Engineer: An isoleucine on one of the target's strands faces the antibody, with charged residues all around it. The target is an alpha/beta fold hydrolase from Nocardia jiangxiensis: MRFVLVHGGFHGAWCWGRTISELRQLGHDAIAIDLPGHGDRRDQRSTLSDRRDAIVEAVEPGDVLVGHSSGGYDITVAADVIPELLRHLVYLAASLPLEGRTLLEATGGALRVKRAMDRSRT

The starting Fv is: VH: QVQLVQSGAEVKKPGASVKVSCKASGYPFKYRTMHWVRQAPGQGLEWMGTIFIVFGKPNYAQKFQGRVSMTRDTSTSTVYMELSSLRYEDTAVYYCARLPNLFVKPFDSDSSSLIDYWGQGTLVTVSS VL: QSVLTQPASVSGSPGQSITISCTGTSSNPGIKNYVSWYQQHPGKAPKLMIYEVSKRASGVSSRFSGSKSGNTASLTISGLQAEDEADYYCFSALNNDTYVFGGGTKLTVL

The two are predicted to dock like this:
């Protein structure tokens, strides 16, 4: 599976390096993004729409979208735009850094996003 | 495999408009941004703008604001760039391009998702 | 608005190393952590060489490297070869929604 990792407040893509390495060792792939106003984009405008668009543009078909802490709001808004692309939507409250095996375990209970989000669109 | 196929060369008079098309295939077109870049003869690359396809939302370089319009048709996977009030200095090759997202971090690996794709270019000549 | 400044030309002999600079303004150096470099041969579309300041795009020779110091990004080509003769452009975001190319640098291999 490929994971798209979305940080929470006061964080950036930098918080996922160990998690990505461990996921790849377990036969998966992963990327992390900087949301506008965070990480290397700290000087950029950061509206909810700006953060939504950053996530939507990073997703490929079949991806697992992961939101840590406040990043959970951002992935929810993004999933409403692209439910047909996402395999799973995972919400994390655990402290970082996170082990890759722990993330895989959390993913095992996730619902398929398209079915969950179709109700919210009507 | 990703392909971007542009419309053919055009000759226009000053003051006219030109509309260049770019048909995309081989990737999730609806959920991506298309860039437009031009290059005048013997000159450098000039970024003109983008369109975020899913929302039809364009963003233009300040230089072109008010003269350029970028639109799309998701049913045909086609993006359009229209430049109005043409001048002699608008003579250029116009490219559509799918460029990698500058803000994604694929830590510790080569990623084939970081391949740029360009259309073949469309020569627009402005002459009287 | 911010402009990325490159030297108009650089030259070197086969086997040498050369460096091409790209200098931003105070308003654009922070975003340069995502600076990219494109190569363009005559009559061809550009090709991505370097992204995220220093990372090579897929299939790009290890002879190409990138770095940044202050508001200046640099592309270095070691072991210069005839095929490296091309135009080179830096590329960066100005803000969330807008981008800019540098003016371009013609590399001549003597």
């Amino acid at each position: 599976m490929r994971f798209v990792l979305v940080h929470g407040g006061f964080h950036g893509a930098w918080c996922w390096g160990r998690t990505i390495s461990e996921l790849r060792q377990l036969g998966h792939d992963a990327i992390a993004i900087d949301l506008p106003g965070h990480g290397d984009r700290r000087d950029q405008r950061s509206t909810l729409s700006d953060r939504r668009d950053a996530i939507v543009e990073a997703v490929e078909p079949g991806d697992v979208l992961v939101g840590h802490s406040s990043g959970g709001y951002d992935i929810t808004v993004a999933a409403d735009v692209i439910p047909e692309l996402l395999r799973h939507l995972v919400y994390l409250a655990a402290s970082l850094p996170l082990e890759g095996r722990t993330l895989l375990e959390a993913t095992g209970g996730a619902l398929r996003v398209k079915r969950a989000m179709d109700r919210s669109r009507t | 495999q990703v392909q971007l196929v542009q419309s053919g060369a055009e000759v226009k008079k000053p003051g006219a408009s030109v509309k260049v098309s770019c048909k995309a295939s081989g990737y999730p077109f609806k959920y991506r941004t298309m860039h437009w870049v031009r290059q005048a003869p013997g000159q450098g690359l000039e970024w003109m703008g983008t369109i975020f396809i899913v929302f039809g939302k364009p963003n233009y370089a300040q230089k072109f604001q008010g003269r350029v319009s970028m639109t799309r048709d998701t049913s045909t996977s086609t993006v359009y760039m229209e430049l109005s009030s043409l001048r002699y200095e608008d003579t250029a090759v116009y490219y559509c391009a799918r460029l990698p997202n500058l803000f994604v971090k694929p830590f510790d690996s080569d990623s084939s998702s970081l391949i740029d794709y360009w259309g073949q270019g469309t020569l627009v000549t402005v002459s009287s | 608005q911010s402009v990325l400044t490159q030297p108009a030309s650089v030259s070197g002999s086969p086997g040498q190393s050369i460096t091409i600079s790209c200098t931003g303004t105070s308003s654009n150096p922070g975003i340069k952590n995502y600076v990219s470099w494109y190569q363009q041969h005559p009559g061809k579309a550009p090709k991505l060489m370097i992204y995220e300041v220093s990372k090579r795009a897929s299939g790009v020779s290890s002879r190409f490297s990138g770095s940044k110091s202050g508001n200046t990004a640099s592309l270095t080509i070691s072991g210069l070869q005839a095929e490296d003769e091309a135009d080179y452009y830096c590329f960066s975001a100005l803000n969330n929604d807008t981008y800019v190319f540098g003016g371009g640098t013609k590399l001549t291999v003597l």

How should I read the results?

Analyst: Every structure and binding change here is a computed prediction, not an observation. Numbering is sequential along each chain. Binder residues carry VH or VL, and bare ones, like that isoleucine, I31, are the target's.

Engineer: The first mutant pairs VH Y31H with VL D97P. The CDR-H1 tyrosine touches I82, E84 and L85; the CDR-L3 aspartate forms a salt bridge with R45.

Analyst: It comes out behind the start in the prediction. The histidine shifts toward V56 and V59, while the proline makes no lasting contact. VL N96 also lets go of R45, so that loop's weakened hold may be responsible.

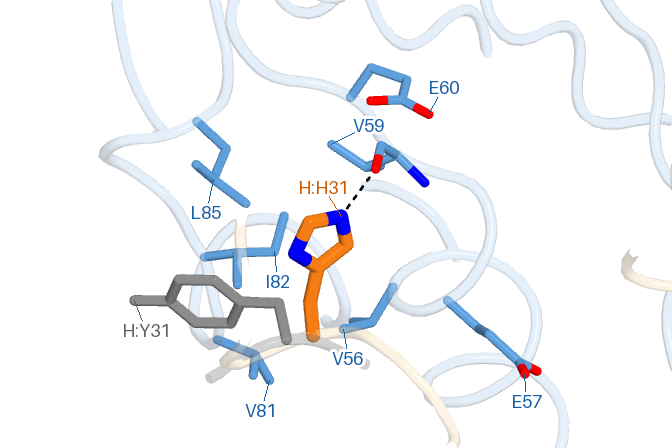
VH Y31H near V56, V59 and L85, with the old side chain gray, the new one orange and the target blue. Only one of the repeated predictions is pictured each time, with dashes for its possible hydrogen bonds; the description keeps to bonds found in a majority of the models.

Engineer: What about VH P106Y and D108T in CDR-H3? The proline's backbone hydrogen-bonds to R24, which the aspartate only grazes.

Analyst: This outperforms the start in silico and becomes the running best. The tyrosine rests on I31, as does VH F107 now, while the threonine stays peripheral. Covering that hydrophobic side chain plausibly helps.

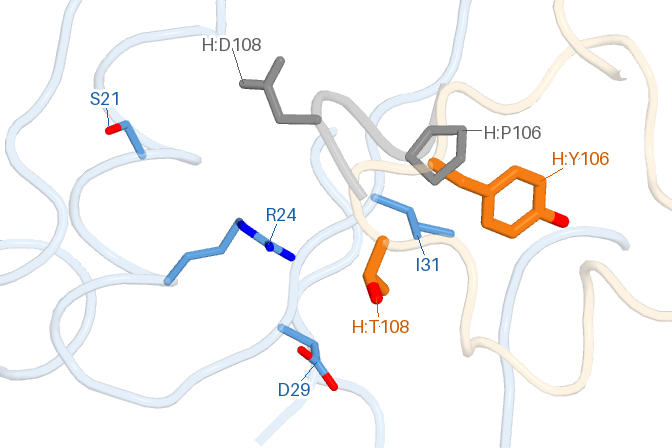
VH P106Y and D108T beside R24, D29 and I31.

Engineer: Next are VH Y31L and VL Y34E. The VH tyrosine contacts I82 and L85 and hydrogen-bonds to E84; the VL one lies against D40.

Analyst: The pair is expected to reduce affinity. Leucine reaches V59 and L85 but cannot bond to E84. The glutamate merely brushes R41, and its charge probably suits the neighborhood of D40 poorly.

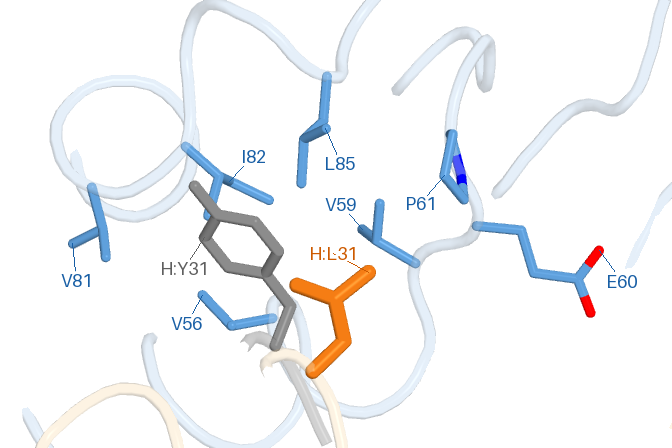
VH Y31L among V59, I82 and L85.

Engineer: And VH Y106R with VL N96K? The tyrosine covers I31; the asparagine touches Q44 and bonds to the R45 backbone.

Analyst: That mutant underperforms in silico. Lysine gains a salt bridge with D50, and arginine still touches I31, but it brings positive charge close to R2. Repulsion there may outweigh the gain.

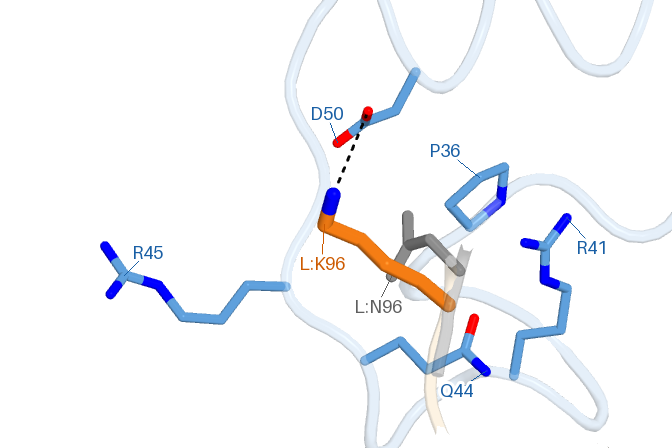
VL N96K near Q44, R45 and D50.

Engineer: Now VH Y31T and V54F. The tyrosine still sits by I82, E84 and L85, and the CDR-H2 valine touches V81.

Analyst: These are expected to enhance affinity, and both join the running best. Threonine settles against V56, while phenylalanine spans V81 and I82. The larger ring may take over hydrophobic surface the tyrosine vacates, though neither edit is tested alone.

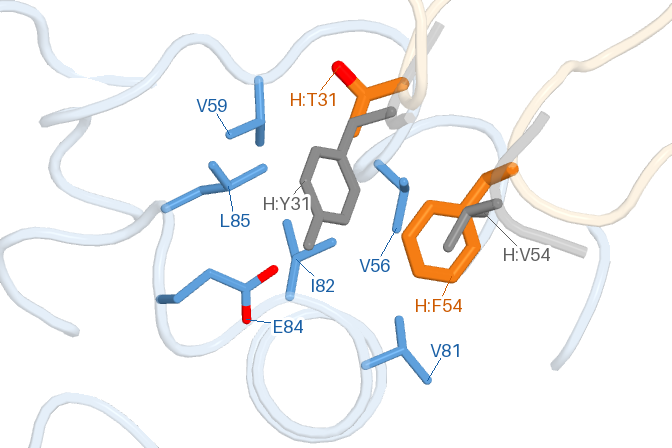
VH Y31T and V54F around V56, V81 and I82.

Engineer: How about VH T33R with VL N95Y? The threonine hydrogen-bonds to E57; the asparagine skims D43 and Q44.

Analyst: Predicted affinity is about level, so neither is kept. Arginine forms a salt bridge with E57 and tyrosine meets R45, but VH K57 loses its bridge to D50. The changes may cancel.

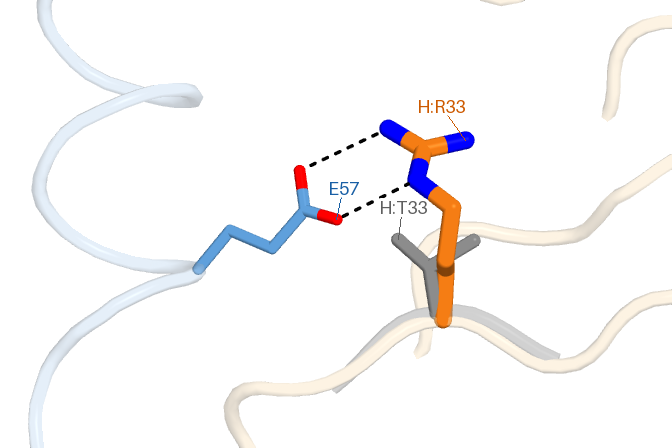
VH T33R beside E57.

Engineer: Take VH R32I and Y106V. The arginine bonds to the backbones of E57 and V59 and pairs with E60; the tyrosine lies on I31.

Analyst: In the prediction, this falls behind the running best. Isoleucine finds no stable partner, and valine hardly reaches I31. Losing either the polar network or the ring could explain it.

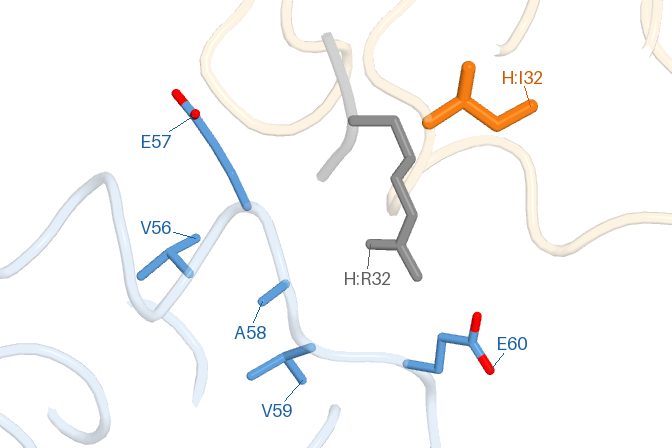
VH R32I near E57, V59 and E60.

Engineer: What of VH F107Y and S112A? The phenylalanine contacts I20 and bonds through its backbone to R24; the serine is just within reach of E60.

Analyst: It underperforms in silico. Tyrosine keeps I20 but loses the R24 bond, and alanine has no consistent contact. A hydroxyl may fit poorly in this partly nonpolar spot.

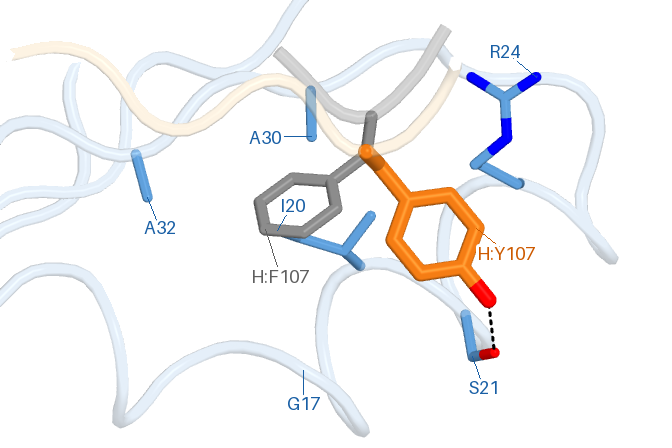
VH F107Y among I20, R24 and A30.

Engineer: Consider VH K105R and S113N. The lysine rests on A13 and pairs backbone to backbone with A32; the serine hydrogen-bonds to E60.

Analyst: This mutant comes out ahead in the prediction and is the new running best. Both residues keep those contacts, while VH F107 gains packing and a backbone bond with A30, and VH T31 bonds to the V59 backbone. CDR-H3 may sit better along the strand, but the edited residues' own contacts don't show why.

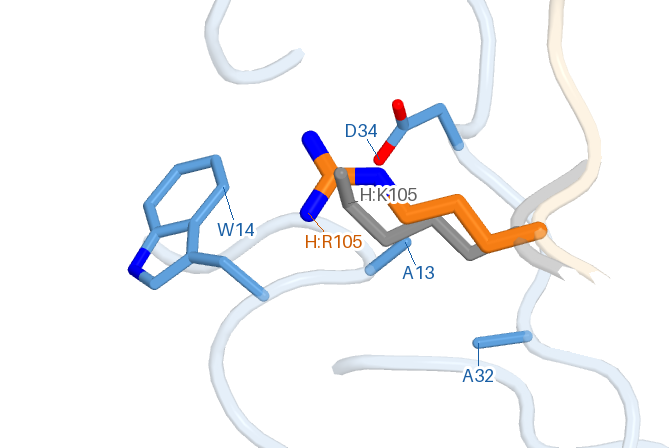
VH K105R beside A13 and A32.

Engineer: Then VH T108Q with VL D97A? The threonine touches D29, and the aspartate sits near the like-charged D50.

Analyst: They are expected to reduce affinity, despite removing that repulsion. Glutamine still touches D29 and alanine grazes Q44, but VH S109 loses its backbone bond to D29, a possible cause.

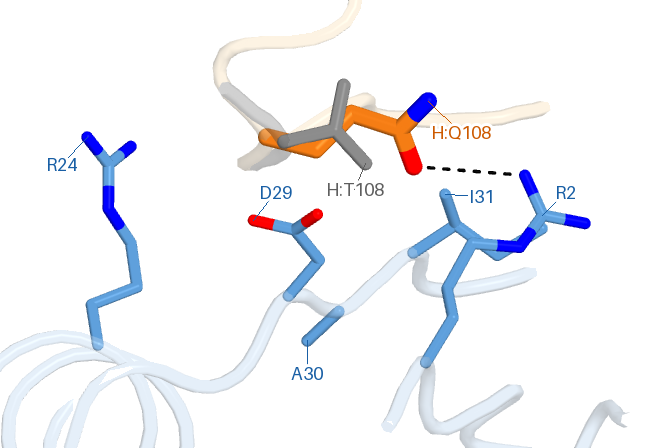
VH T108Q near R24 and D29.

Engineer: Here are VH F55E and VL N33M. The phenylalanine lies across R52, D53 and V81; the CDR-L1 asparagine hydrogen-bonds to D40.

Analyst: The mutant underperforms badly in silico. Glutamate pairs with R52 but approaches the acidic D53 and abandons V81. Methionine touches D40 without bonding. One new salt bridge apparently cannot repay those losses.

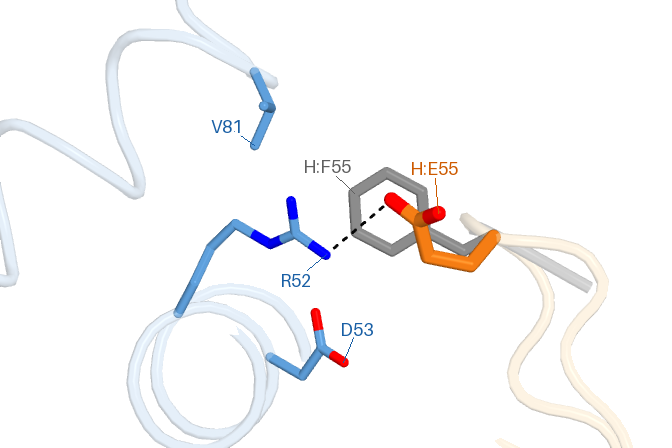
VH F55E among R52, D53 and V81.

Engineer: And VH R32L with S109I? The arginine engages E57, V59 and E60, though it lies near R2; the serine's backbone bonds to D29.

Analyst: The prediction puts it behind. Isoleucine keeps the D29 bond and adds G27, but leucine holds nothing steadily, and VH T31 and T33 lose their hydrogen bonds. The arginine likely steadies CDR-H1.

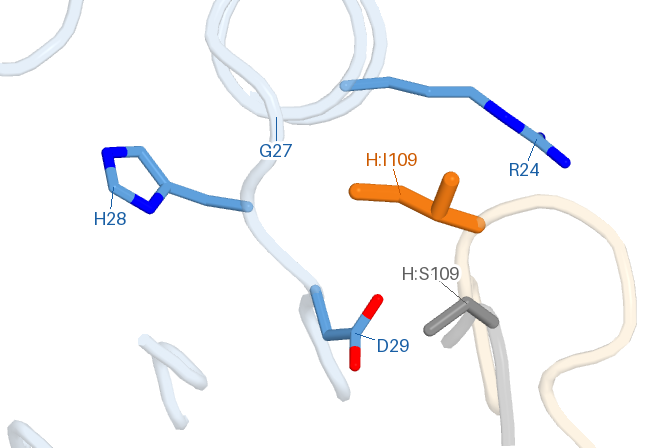
VH S109I beside G27 and D29.

Engineer: What happens with VH Y106S and VL N33V, replacing the ring on I31 and the hydrogen bond to D40?

Analyst: Together they are expected to reduce affinity sharply. Serine bonds to R24 through its backbone but leaves I31, and VH F107 slips off A30. Valine only leans on D40. Either edit could be costly.

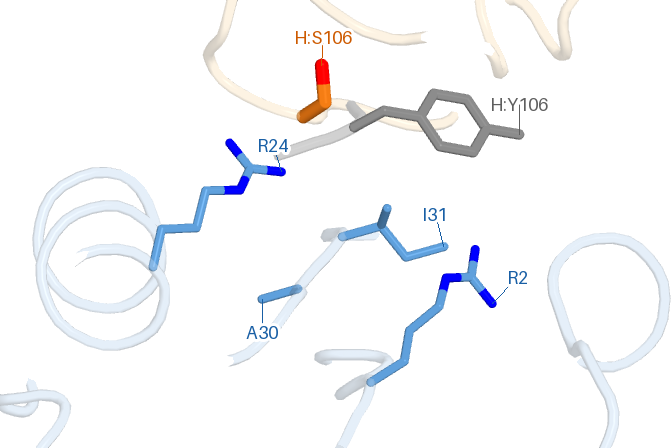
VH Y106S near R24 and I31.

Engineer: Now VH F103Y and V104K. The phenylalanine contacts R41 and pairs with the D34 backbone; the valine touches I31.

Analyst: This comes out far behind in the prediction. Yet both keep their contacts, with tyrosine adding a bond to Q44 and lysine one to the E57 backbone. Burying a charge against I31 may be the problem, although the contacts alone don't explain so large a drop.

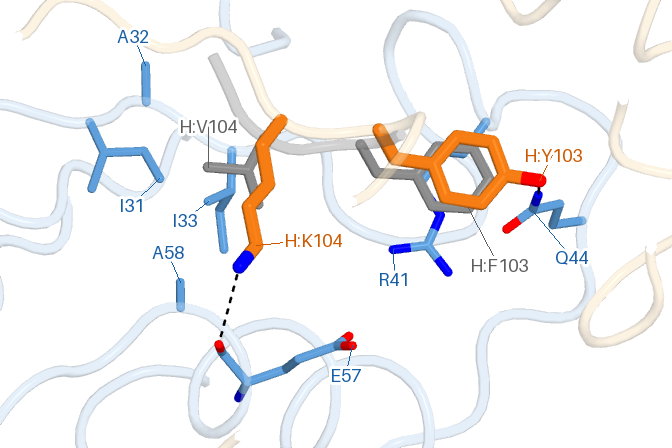
VH F103Y and V104K around I31, R41, Q44 and E57.

Engineer: How do VH F107H and VL N96Y fare? The phenylalanine nestles among I20, R24 and A30, bonding to the A30 backbone; the asparagine scarcely meets Q44.

Analyst: They underperform by a wide margin in silico. Tyrosine gains R45 and a bond to D50, but histidine loses A30, and VH T108 and S109 release D29. A more polar ring seems to loosen the loop's hold on the strand.

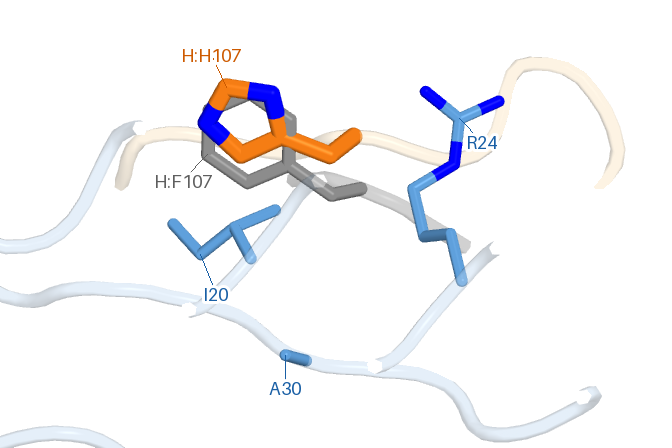
VH F107H among I20, R24 and A30.

Engineer: What about VH F55Y with N101S? The phenylalanine covers R52, D53 and V81, and the asparagine lightly touches E57.

Analyst: This is expected to reduce affinity greatly. Serine remains marginal, while tyrosine hydrogen-bonds to R52 but, like the earlier glutamate, gives up V81. That suggests the nonpolar contact matters more.

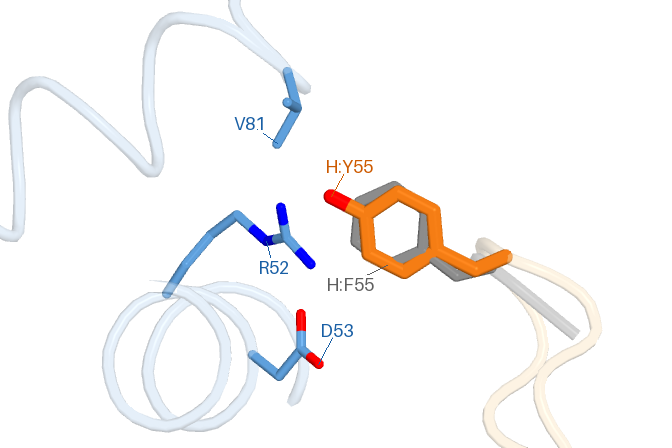
VH F55Y beside R52, D53 and V81.

Engineer: Which design is best overall?

Analyst: The one carrying VH Y31T, V54F, K105R, P106Y, D108T and S113N, with VL unchanged. It comes out far ahead of the start in the prediction, with a confidently modelled interface: VH: QVQLVQSGAEVKKPGASVKVSCKASGYPFKTRTMHWVRQAPGQGLEWMGTIFIFFGKPNYAQKFQGRVSMTRDTSTSTVYMELSSLRYEDTAVYYCARLPNLFVRYFTSDSSNLIDYWGQGTLVTVSS VL: QSVLTQPASVSGSPGQSITISCTGTSSNPGIKNYVSWYQQHPGKAPKLMIYEVSKRASGVSSRFSGSKSGNTASLTISGLQAEDEADYYCFSALNNDTYVFGGGTKLTVL

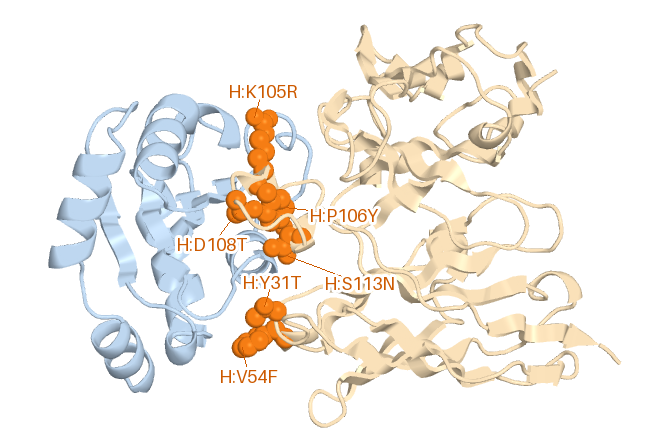
The final complex, with the target pale blue, the binder pale orange and side chains that differ from the start as orange spheres.

Engineer: So what does this target want?

Analyst: Because edits come in pairs, single-position preferences are inferences. The predictions favor a CDR-H3 that bonds by its backbone along D29 to D34, with valine at VH 104 and tyrosine at VH 106 covering I31, arginine at VH 105 by A13, and phenylalanine at VH 107 against I20 and A30. They also favor phenylalanines at VH 54 and 55 over V81, alongside a small threonine at VH 31. The acidic residues suit polar partners: arginine at VH 32 and asparagine at VH 113 for E60, and asparagine at VL 33 for D40.

They disfavor polar replacements at VH 55 and 107, positive charge at VH 104 or 106, small residues at VH 106, and aliphatic ones at VH 32 or VL 33. A new salt bridge or hydrogen bond is a poor trade when it costs hydrophobic packing or backbone pairing.